Nanobody mutations at the interface with 5-hydroxyisourate hydrolase

Target, 5-hydroxyisourate hydrolase from Pseudomonadota: MVTHGLAGGGTGMISLSTHALDTLSGRPMQGLQVVLERFDGESWWEMSAAATNEDGRIREWPELEVSGLTAGRYRLTFDLQAWCQQHDRPVFFPEATLTFELDSSLPHYHIPLLFAGYGFSTYRGS

Starting nanobody: QVQLQESGGGLVQPGGSLRLSCAASGSIIKHYKMGWYRQAPGKQRELVAAIRLLDRTDYADSVKGRFTISRDNAKNTVYLQMNSLKPEDTAVYYCTADDGPTREEYWGQGTQVTVSS

The two are predicted to dock like this:
């Protein structure tokens, strides 16, 4: 289902995507489990969870199919342990958690993970 | 709107076991963080166990290794298996469901667990 928040952006509805790339192999990280949470000032709330597709991407979040996101503080947690074990890779980082602020200055944010086993990086993409 | 109905409470001797069930209706629990809280007389409610999205679990230190939370999405039911029960586990146990996107919490009516000899 396509949400109207993804199309509009002017009402404070924001969409979020990620892309996980294994830079050692140059291949997408398929089947990587990712959880999206929002901070309410006191506690973190699980907004949605999904696994990356065959291209290593998440563009749609199951629990958010009716609405997008509002401005606020969020985090993505990538379950690297499960992925690394499935691919016979060492587990130094069992997870990576990226915390960021969303505001209505953009209708969409892209927060990828570049993973190299003993290192990872991220940036705000498009 | 989610409705939660607990069952399985009762009186049990120390060292015994009970299995609590929480049947949900009105929505599918697969998409919720589900939990069990308890409240003993004169004490604040405390989290006992939670099962989150992707079935990740959390436990209070006082119950780790003795209690297990699980869910059966086909039956829309959450369970709390309680083993090696102690008198300090005596409380009313409440099932909860948290909807992250709306920040709404739903609570059951509670079921009494009493551990005494």
């Amino acid at each position: 289902m396509v949400t109207h928040g993804l199309a509009g952006g002017g009402t404070g509805m924001i969409s979020l995507s990620t892309h996980a790339l294994d830079t050692l192999s140059g291949r997408p990280m398929q089947g990587l489990q990712v959880v999206l949470e929002r901070f309410d000032g006191e506690s973190w709330w699980e907004m949605s969870a999904a696994a990356t597709n065959e291209d290593g991407r998440i563009r749609e979040w199951p629990e958010l199919e009716v609405s997008g996101l509002t401005a606020g503080r969020y985090r993505l947690t990538f379950d690297l342990q499960a992925w690394c074990q499935q691919h016979d890779r060492p587990v130094f980082f069992p997870e990576a958690t990226l915390t960021f602020e969303l505001d209505s200055s953009l209708p969409h944010y892209h927060i990828p993970l570049l993973f190299a086993g003993y290192g990872f990086s991220t940036y705000r993409g498009s | 709107q989610v409705q939660l109905q607990e069952s399985g409470g009762g009186l049990v001797q120390p060292g015994g076991s009970l299995r609590l069930s929480c049947a949900a209706s009105g929505s599918i629990i697969k998409h919720y963080k589900m939990g069990w809280y308890r409240q003993a007389p004169g004490k604040q409610r405390e989290l006992v166990a939670a099962i989150r999205l992707l079935d990740r679990t959390d436990y209070a230190d006082s119950v780790k290794g003795r209690f297990t939370i699980s869910r059966d999405n086909a039956k829309n039911t959450v369970y709390l298996q309680m083993n090696s029960l102690k008198p300090e586990d005596t409380a009313v146990y409440y099932c909860t469901a948290d909807d992250g996107p709306t920040r709404e919490e739903y609570w059951g009516q509670g079921t009494q667990v009493t551990v005494s000899s």

The site comprises the target's strand residues Gln33, Val35, Arg38 and Trp45 through Ala51, with loop residues Asp40, Glu63, Leu64 and Ser67. Numbering is sequential along each chain, not by an antibody scheme. All structures and binding changes here come from computation, not experiment. Each step mutates the parent, meaning the best nanobody so far.

Step 1 is p.Arg52Gly/p.Gly100Arg. Arg52 in CDR2 lies against target Glu46 and forms a salt bridge with it, while Gly100 in CDR3 grazes target Trp45, Glu46 and Met47. Predicted affinity decreases sharply, and the variant cannot be placed reliably. A long side chain may not fit where the glycine sits, though the mutations are not separated.

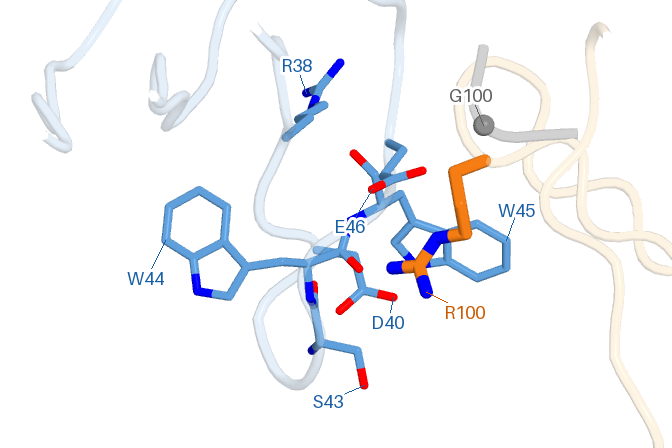
Gly100Arg overlaid on the parent's pose near target Trp45 and Glu46, with the old side chain gray, the new one orange and target residues blue. Here and below, any dashes link polar atoms that lie close in one sampled model; a bond that most other predictions lack is treated as absent in the text.

Step 2 is p.Leu54Met/p.Pro101Val. Leu54 in CDR2 rests on target Gln33 and Ala49, and Pro101 in CDR3 on target Met47, Glu63 and Leu64. Predicted binding is improved, and this variant becomes the parent. Met54 additionally reaches target Ala50, Val101 keeps only Glu63 and Leu64, and binder Arg52 loses its packing on Glu46. Flexible methionine may suit the shallow alanine patch, but either mutation could account for the gain.

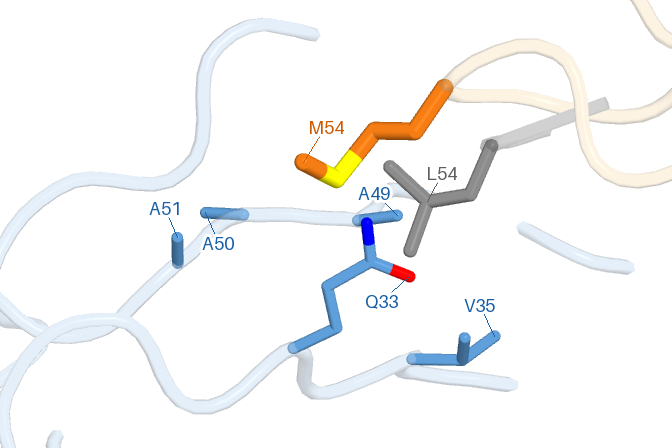
Leu54Met beside target Gln33, Ala49 and Ala50.

Step 3 is p.His31Asn/p.Asp98Phe. His31 in CDR1 touches and hydrogen-bonds to target Glu63, and Asp98 in CDR3 lies against target Trp45. The variant is expected to be a much weaker binder, with no dependable model of the complex. Shorter asparagine may miss the glutamate, or phenylalanine may crowd the tryptophan.

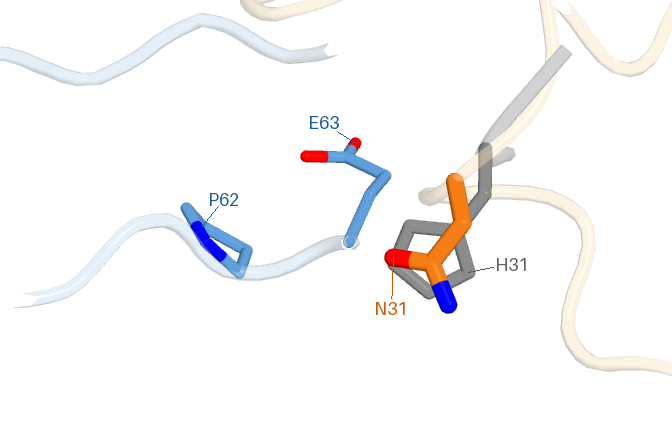
His31Asn near target Pro62 and Glu63.

Step 4, p.Met54Phe/p.Asp98Arg, replaces the methionine covering target Gln33, Ala49 and Ala50 and the aspartate on target Trp45. The pair is predicted to be highly damaging. No binding mode is clear, but a rigid ring at 54 or a reversed charge at 98 could be responsible.

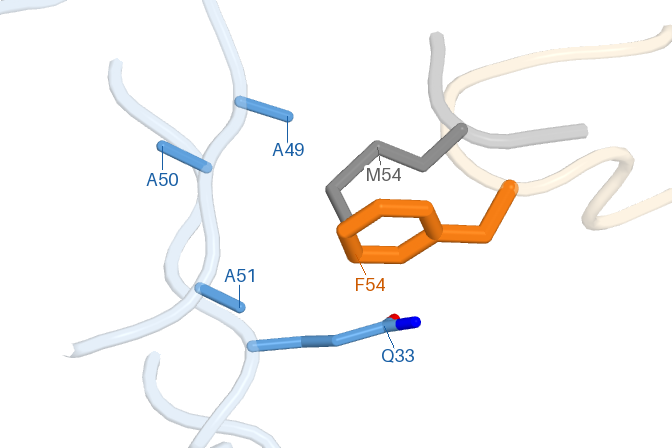
Met54Phe superposed on the parent's pose by target Gln33, Ala49 and Ala50.

Step 5 is p.Leu53Asp/p.Gly100Arg. Leu53 in CDR2 makes a backbone hydrogen bond to target Glu46 and contacts Glu46, Ser48, Ala49 and Glu63; Gly100 only skims the target's 45–47 stretch. Predicted binding is greatly reduced, and the placement becomes uncertain. Aspartate would put a negative charge near two glutamates, although Arg100, shared with step 1, may be enough to explain the loss.

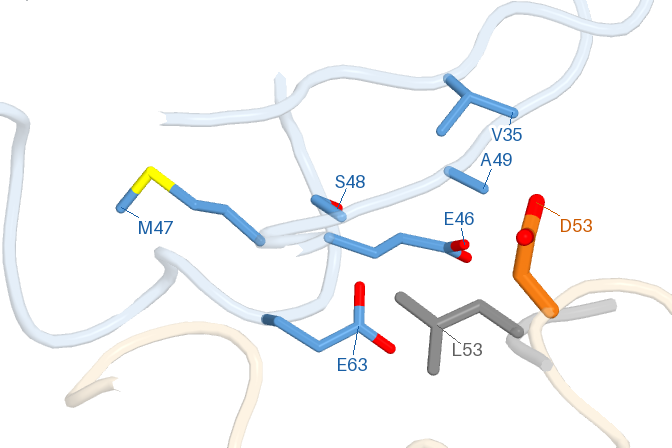
Leu53Asp overlaid on the parent's pose among target Glu46, Ser48, Ala49 and Glu63.

Step 6, p.Gly100Phe/p.Arg103Phe, changes the same glycine and a CDR3 arginine that leans on target Trp45, close to the like charge of target Arg38. This is predicted to weaken binding severely, leaving no trustworthy pose. Every large residue tried at 100 accompanies a steep loss, suggesting that the loop needs glycine's small size or backbone freedom.

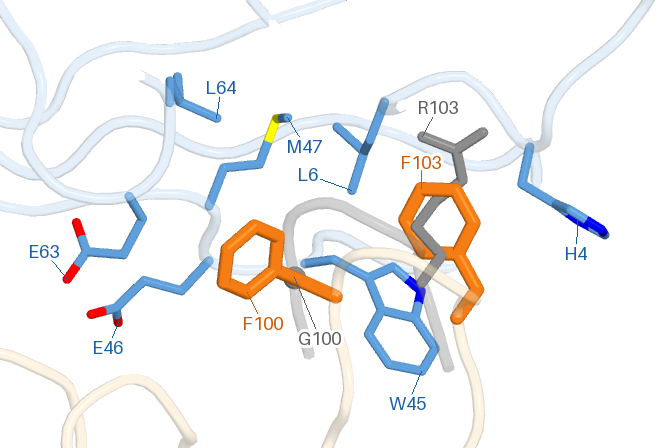
Gly100Phe and Arg103Phe with target Trp45, Glu46 and Met47.

Step 7 is p.Asp99Glu/p.Val101Lys. Asp99 brushes target Trp45, and Val101 sits against target Glu63 and Leu64. Predicted affinity decreases steeply, and the complex is unresolved. Lysine might pair with Glu63, but its length and charge may be a poor match beside Leu64; Glu99 could also contribute.

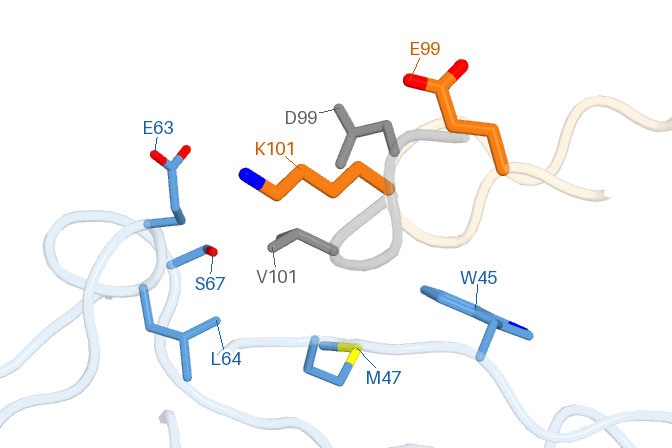
Val101Lys and Asp99Glu near target Trp45, Glu63 and Leu64.

Step 8, p.Asp98Leu/p.Glu105Ile, swaps two CDR3 acids, the first resting on target Trp45 and the second just reaching it. A far weaker binder is expected, with no well-defined position on the target. Greasier side chains do not automatically suit an aromatic neighbor, and the acids may help shape the loop.

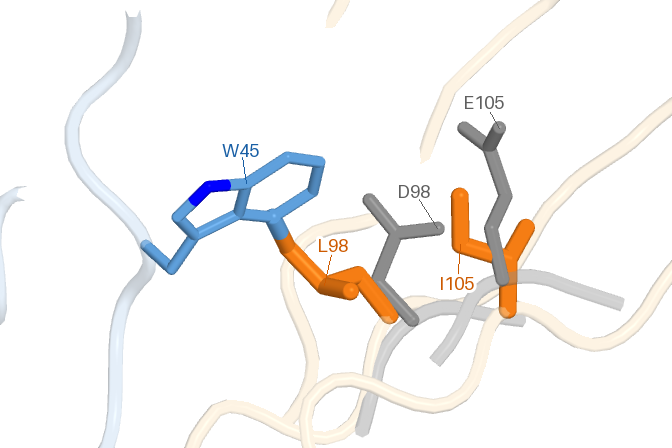
Asp98Leu and Glu105Ile around target Trp45.

Step 9 is p.Ile28Asp/p.Arg103Met. Ile28 in CDR1 has no lasting contact with the target, and Arg103 lies on target Trp45 near Arg38. The pair is predicted to be advantageous and is carried forward in the new parent. Met103 keeps Trp45 and adds target Asp40, while Asp28 stays out of steady contact. Methionine plausibly preserves the packing while removing repulsion from Arg38, though an indirect effect of Asp28 cannot be excluded.

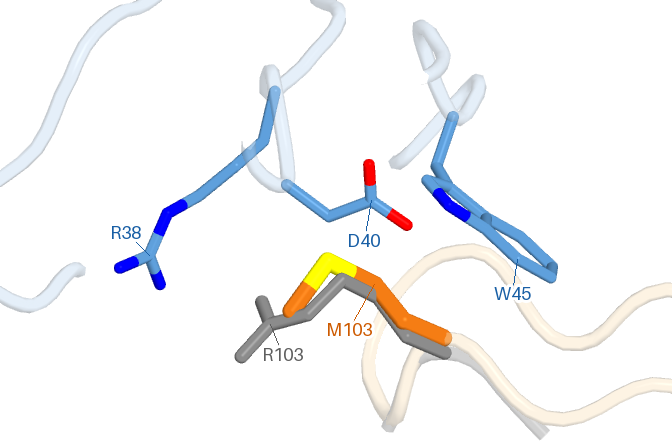
Arg103Met among target Arg38, Asp40 and Trp45.

Step 10 is p.Leu53Tyr/p.Asp98Tyr. Leu53 contacts target Glu46, Ser48 and Ala49, and Asp98 contacts target Trp45. Predicted binding is reduced drastically, and no credible arrangement emerges. Either ring may be too bulky, and this is another loss in which position 98 gives up its acid.

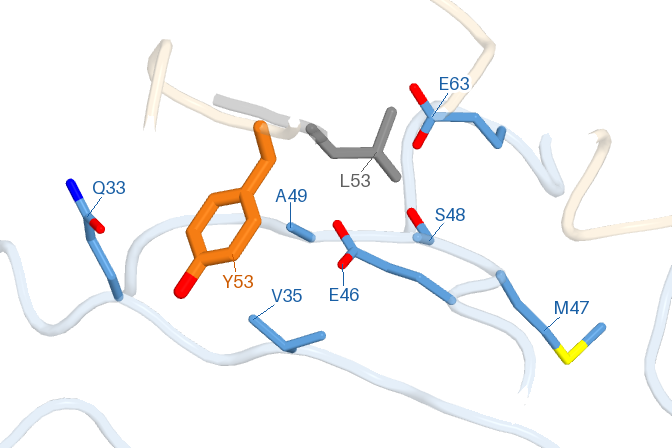
Leu53Tyr set onto the parent's pose near target Glu46, Ser48 and Ala49.

Step 11 is p.Arg52Gly/p.Glu104Ser. In this parent Arg52 rests on target Glu46 without a salt bridge, and Glu104 grazes target Trp45. Predicted binding is essentially unchanged, so the parent stays. Gly52 and Ser104 make only faint contact with those same residues, and binder Arg56 moves its salt bridge from target Glu46 to Glu95. Arg52 appears dispensable here, which points toward Arg100 as the problem in step 1, although that parent differs.

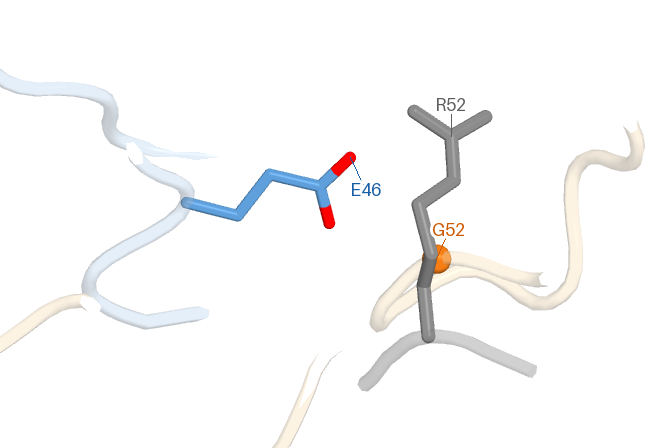
Arg52Gly beside target Glu46.

Step 12, p.Arg52Gly/p.Asp98Glu, again removes the arginine on target Glu46 and lengthens the acid on target Trp45. The pair is predicted to be tolerated, with no gain to carry forward. Glu98 still contacts Trp45, binder Glu105 joins it, and binder Arg56 again switches from target Glu46 to Glu95. Among the replacements at 98, only this one keeps the charge and avoids a loss, suggesting that an acid matters there.

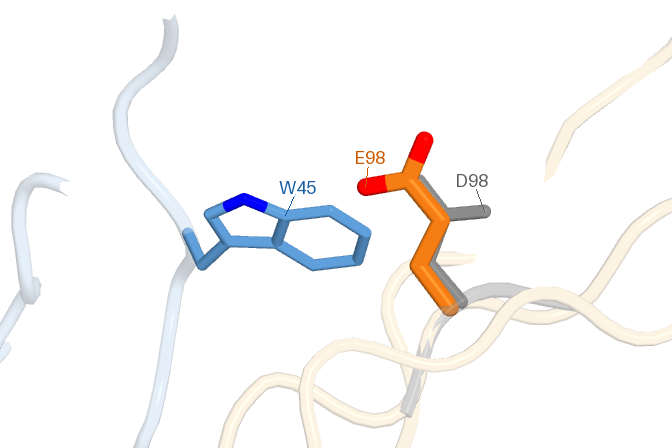
Asp98Glu against target Trp45.

Step 13 is p.His31Glu/p.Val101Ile. His31 hydrogen-bonds to target Glu63, and Val101 touches target Glu63 and Leu64. Predicted affinity decreases. Glu31 has no steady contact, Ile101 adds target Met47, and binder Leu53 slips off target Ala49. Trading a hydrogen bond for a like charge near Glu63 is a likely cost, but the larger isoleucine may share the blame.

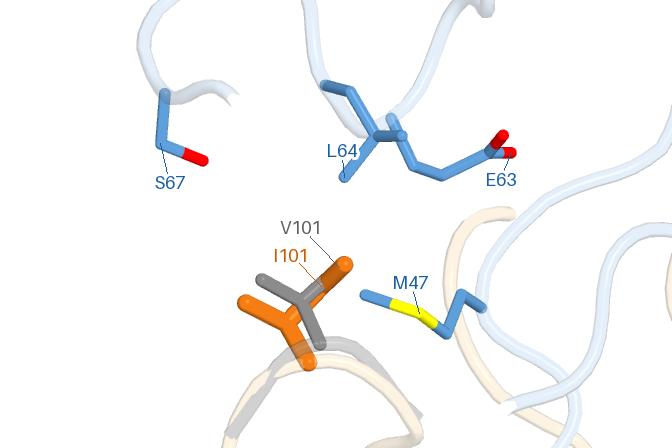
Val101Ile with target Met47, Glu63 and Leu64.

Step 14, p.Arg52Lys/p.Arg56His, alters both CDR2 arginines at target Glu46, where Arg52 packs and Arg56 forms the salt bridge. It is predicted to weaken binding greatly, and the docking is unreliable. Since glycine is tolerated at 52, the likelier cause is His56, which is shorter than arginine and mostly uncharged.

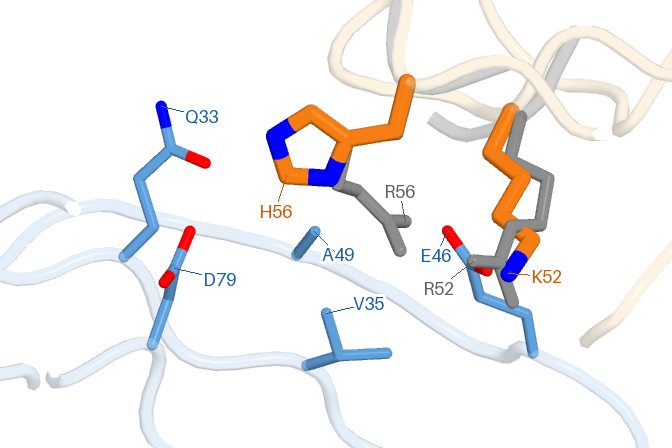
Arg56His and Arg52Lys overlaid on the parent's pose near target Glu46.

Step 15 is p.Asp99Glu/p.Val101Ile. Asp99 lightly touches target Trp45, and Val101 meets target Glu63 and Leu64. The variant is expected to be a weaker binder. Glu99 remains marginal, and Ile101 again adds target Met47. The contacts do not explain the decline, but isoleucine is common to this step and step 13, so its extra bulk is suspect.

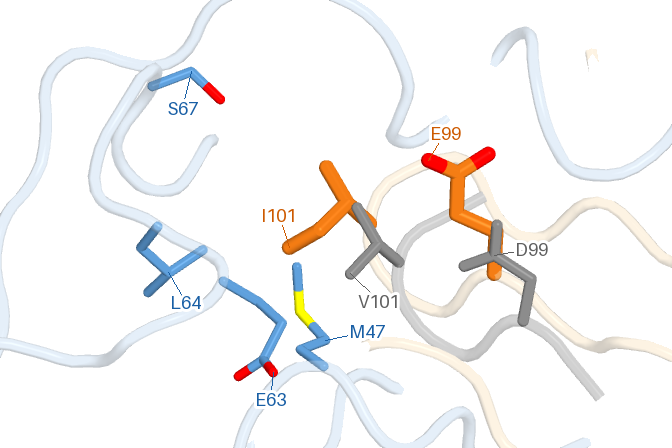
Val101Ile and Asp99Glu, shown with target Met47, Glu63 and Leu64.

Step 16 is p.Leu53Asn/p.Glu104Phe. Leu53 lies across target Glu46, Ser48 and Ala49, while Glu104 just reaches target Trp45. The pair is predicted to be very damaging, and its position on the target is undetermined. Asparagine is close to leucine in size but polar, so lost hydrophobic packing is a plausible cause, as is the ring at 104.

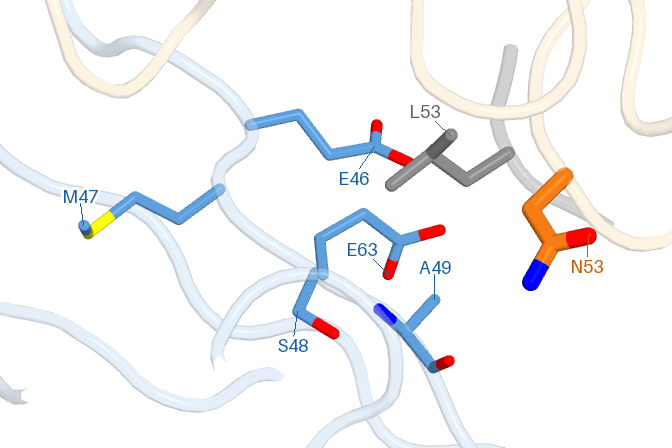
Leu53Asn superposed on the parent's pose by target Glu46, Ser48 and Ala49.

The best design overall comes from step 9 and carries p.Ile28Asp/p.Leu54Met/p.Pro101Val/p.Arg103Met. It is expected to be a much stronger binder than the starting nanobody, and its interface is modelled with confidence.

Final nanobody: QVQLQESGGGLVQPGGSLRLSCAASGSDIKHYKMGWYRQAPGKQRELVAAIRLMDRTDYADSVKGRFTISRDNAKNTVYLQMNSLKPEDTAVYYCTADDGVTMEEYWGQGTQVTVSS

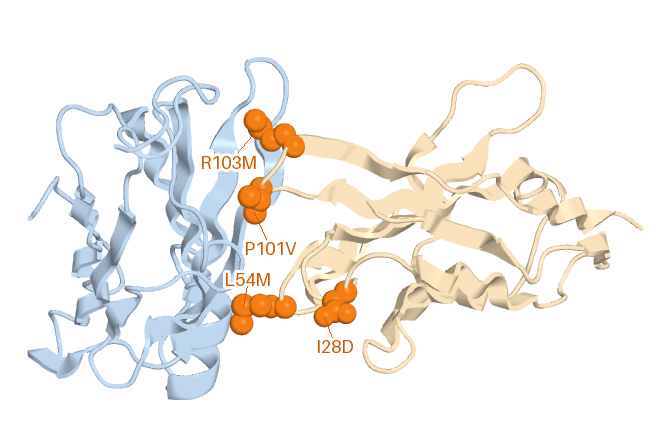
The final complex, with the target pale blue, the binder pale orange and the side chains that differ from the start as orange spheres.

Against this target, the predictions favor moderately sized hydrophobic side chains: binder Leu53 and Met54 over the target's Ser48–Ala50 strand and Gln33, Val101 against target Glu63 and Leu64, and uncharged Met103 on target Trp45 near Arg38. They also favor binder His31 as a hydrogen-bond partner for target Glu63, Arg56 as a salt-bridge partner for target Glu46, an acid at 98 beside target Trp45, and glycine at 100. Binder Arg52 appears dispensable in the best design. The predictions argue against aromatic replacements at binder positions 53, 54, 98, 100, 103 and 104, polar residues at 53, an acid at 31, and isoleucine or lysine at 101. Because every mutation is tested in a pair, these preferences for individual positions remain inferences.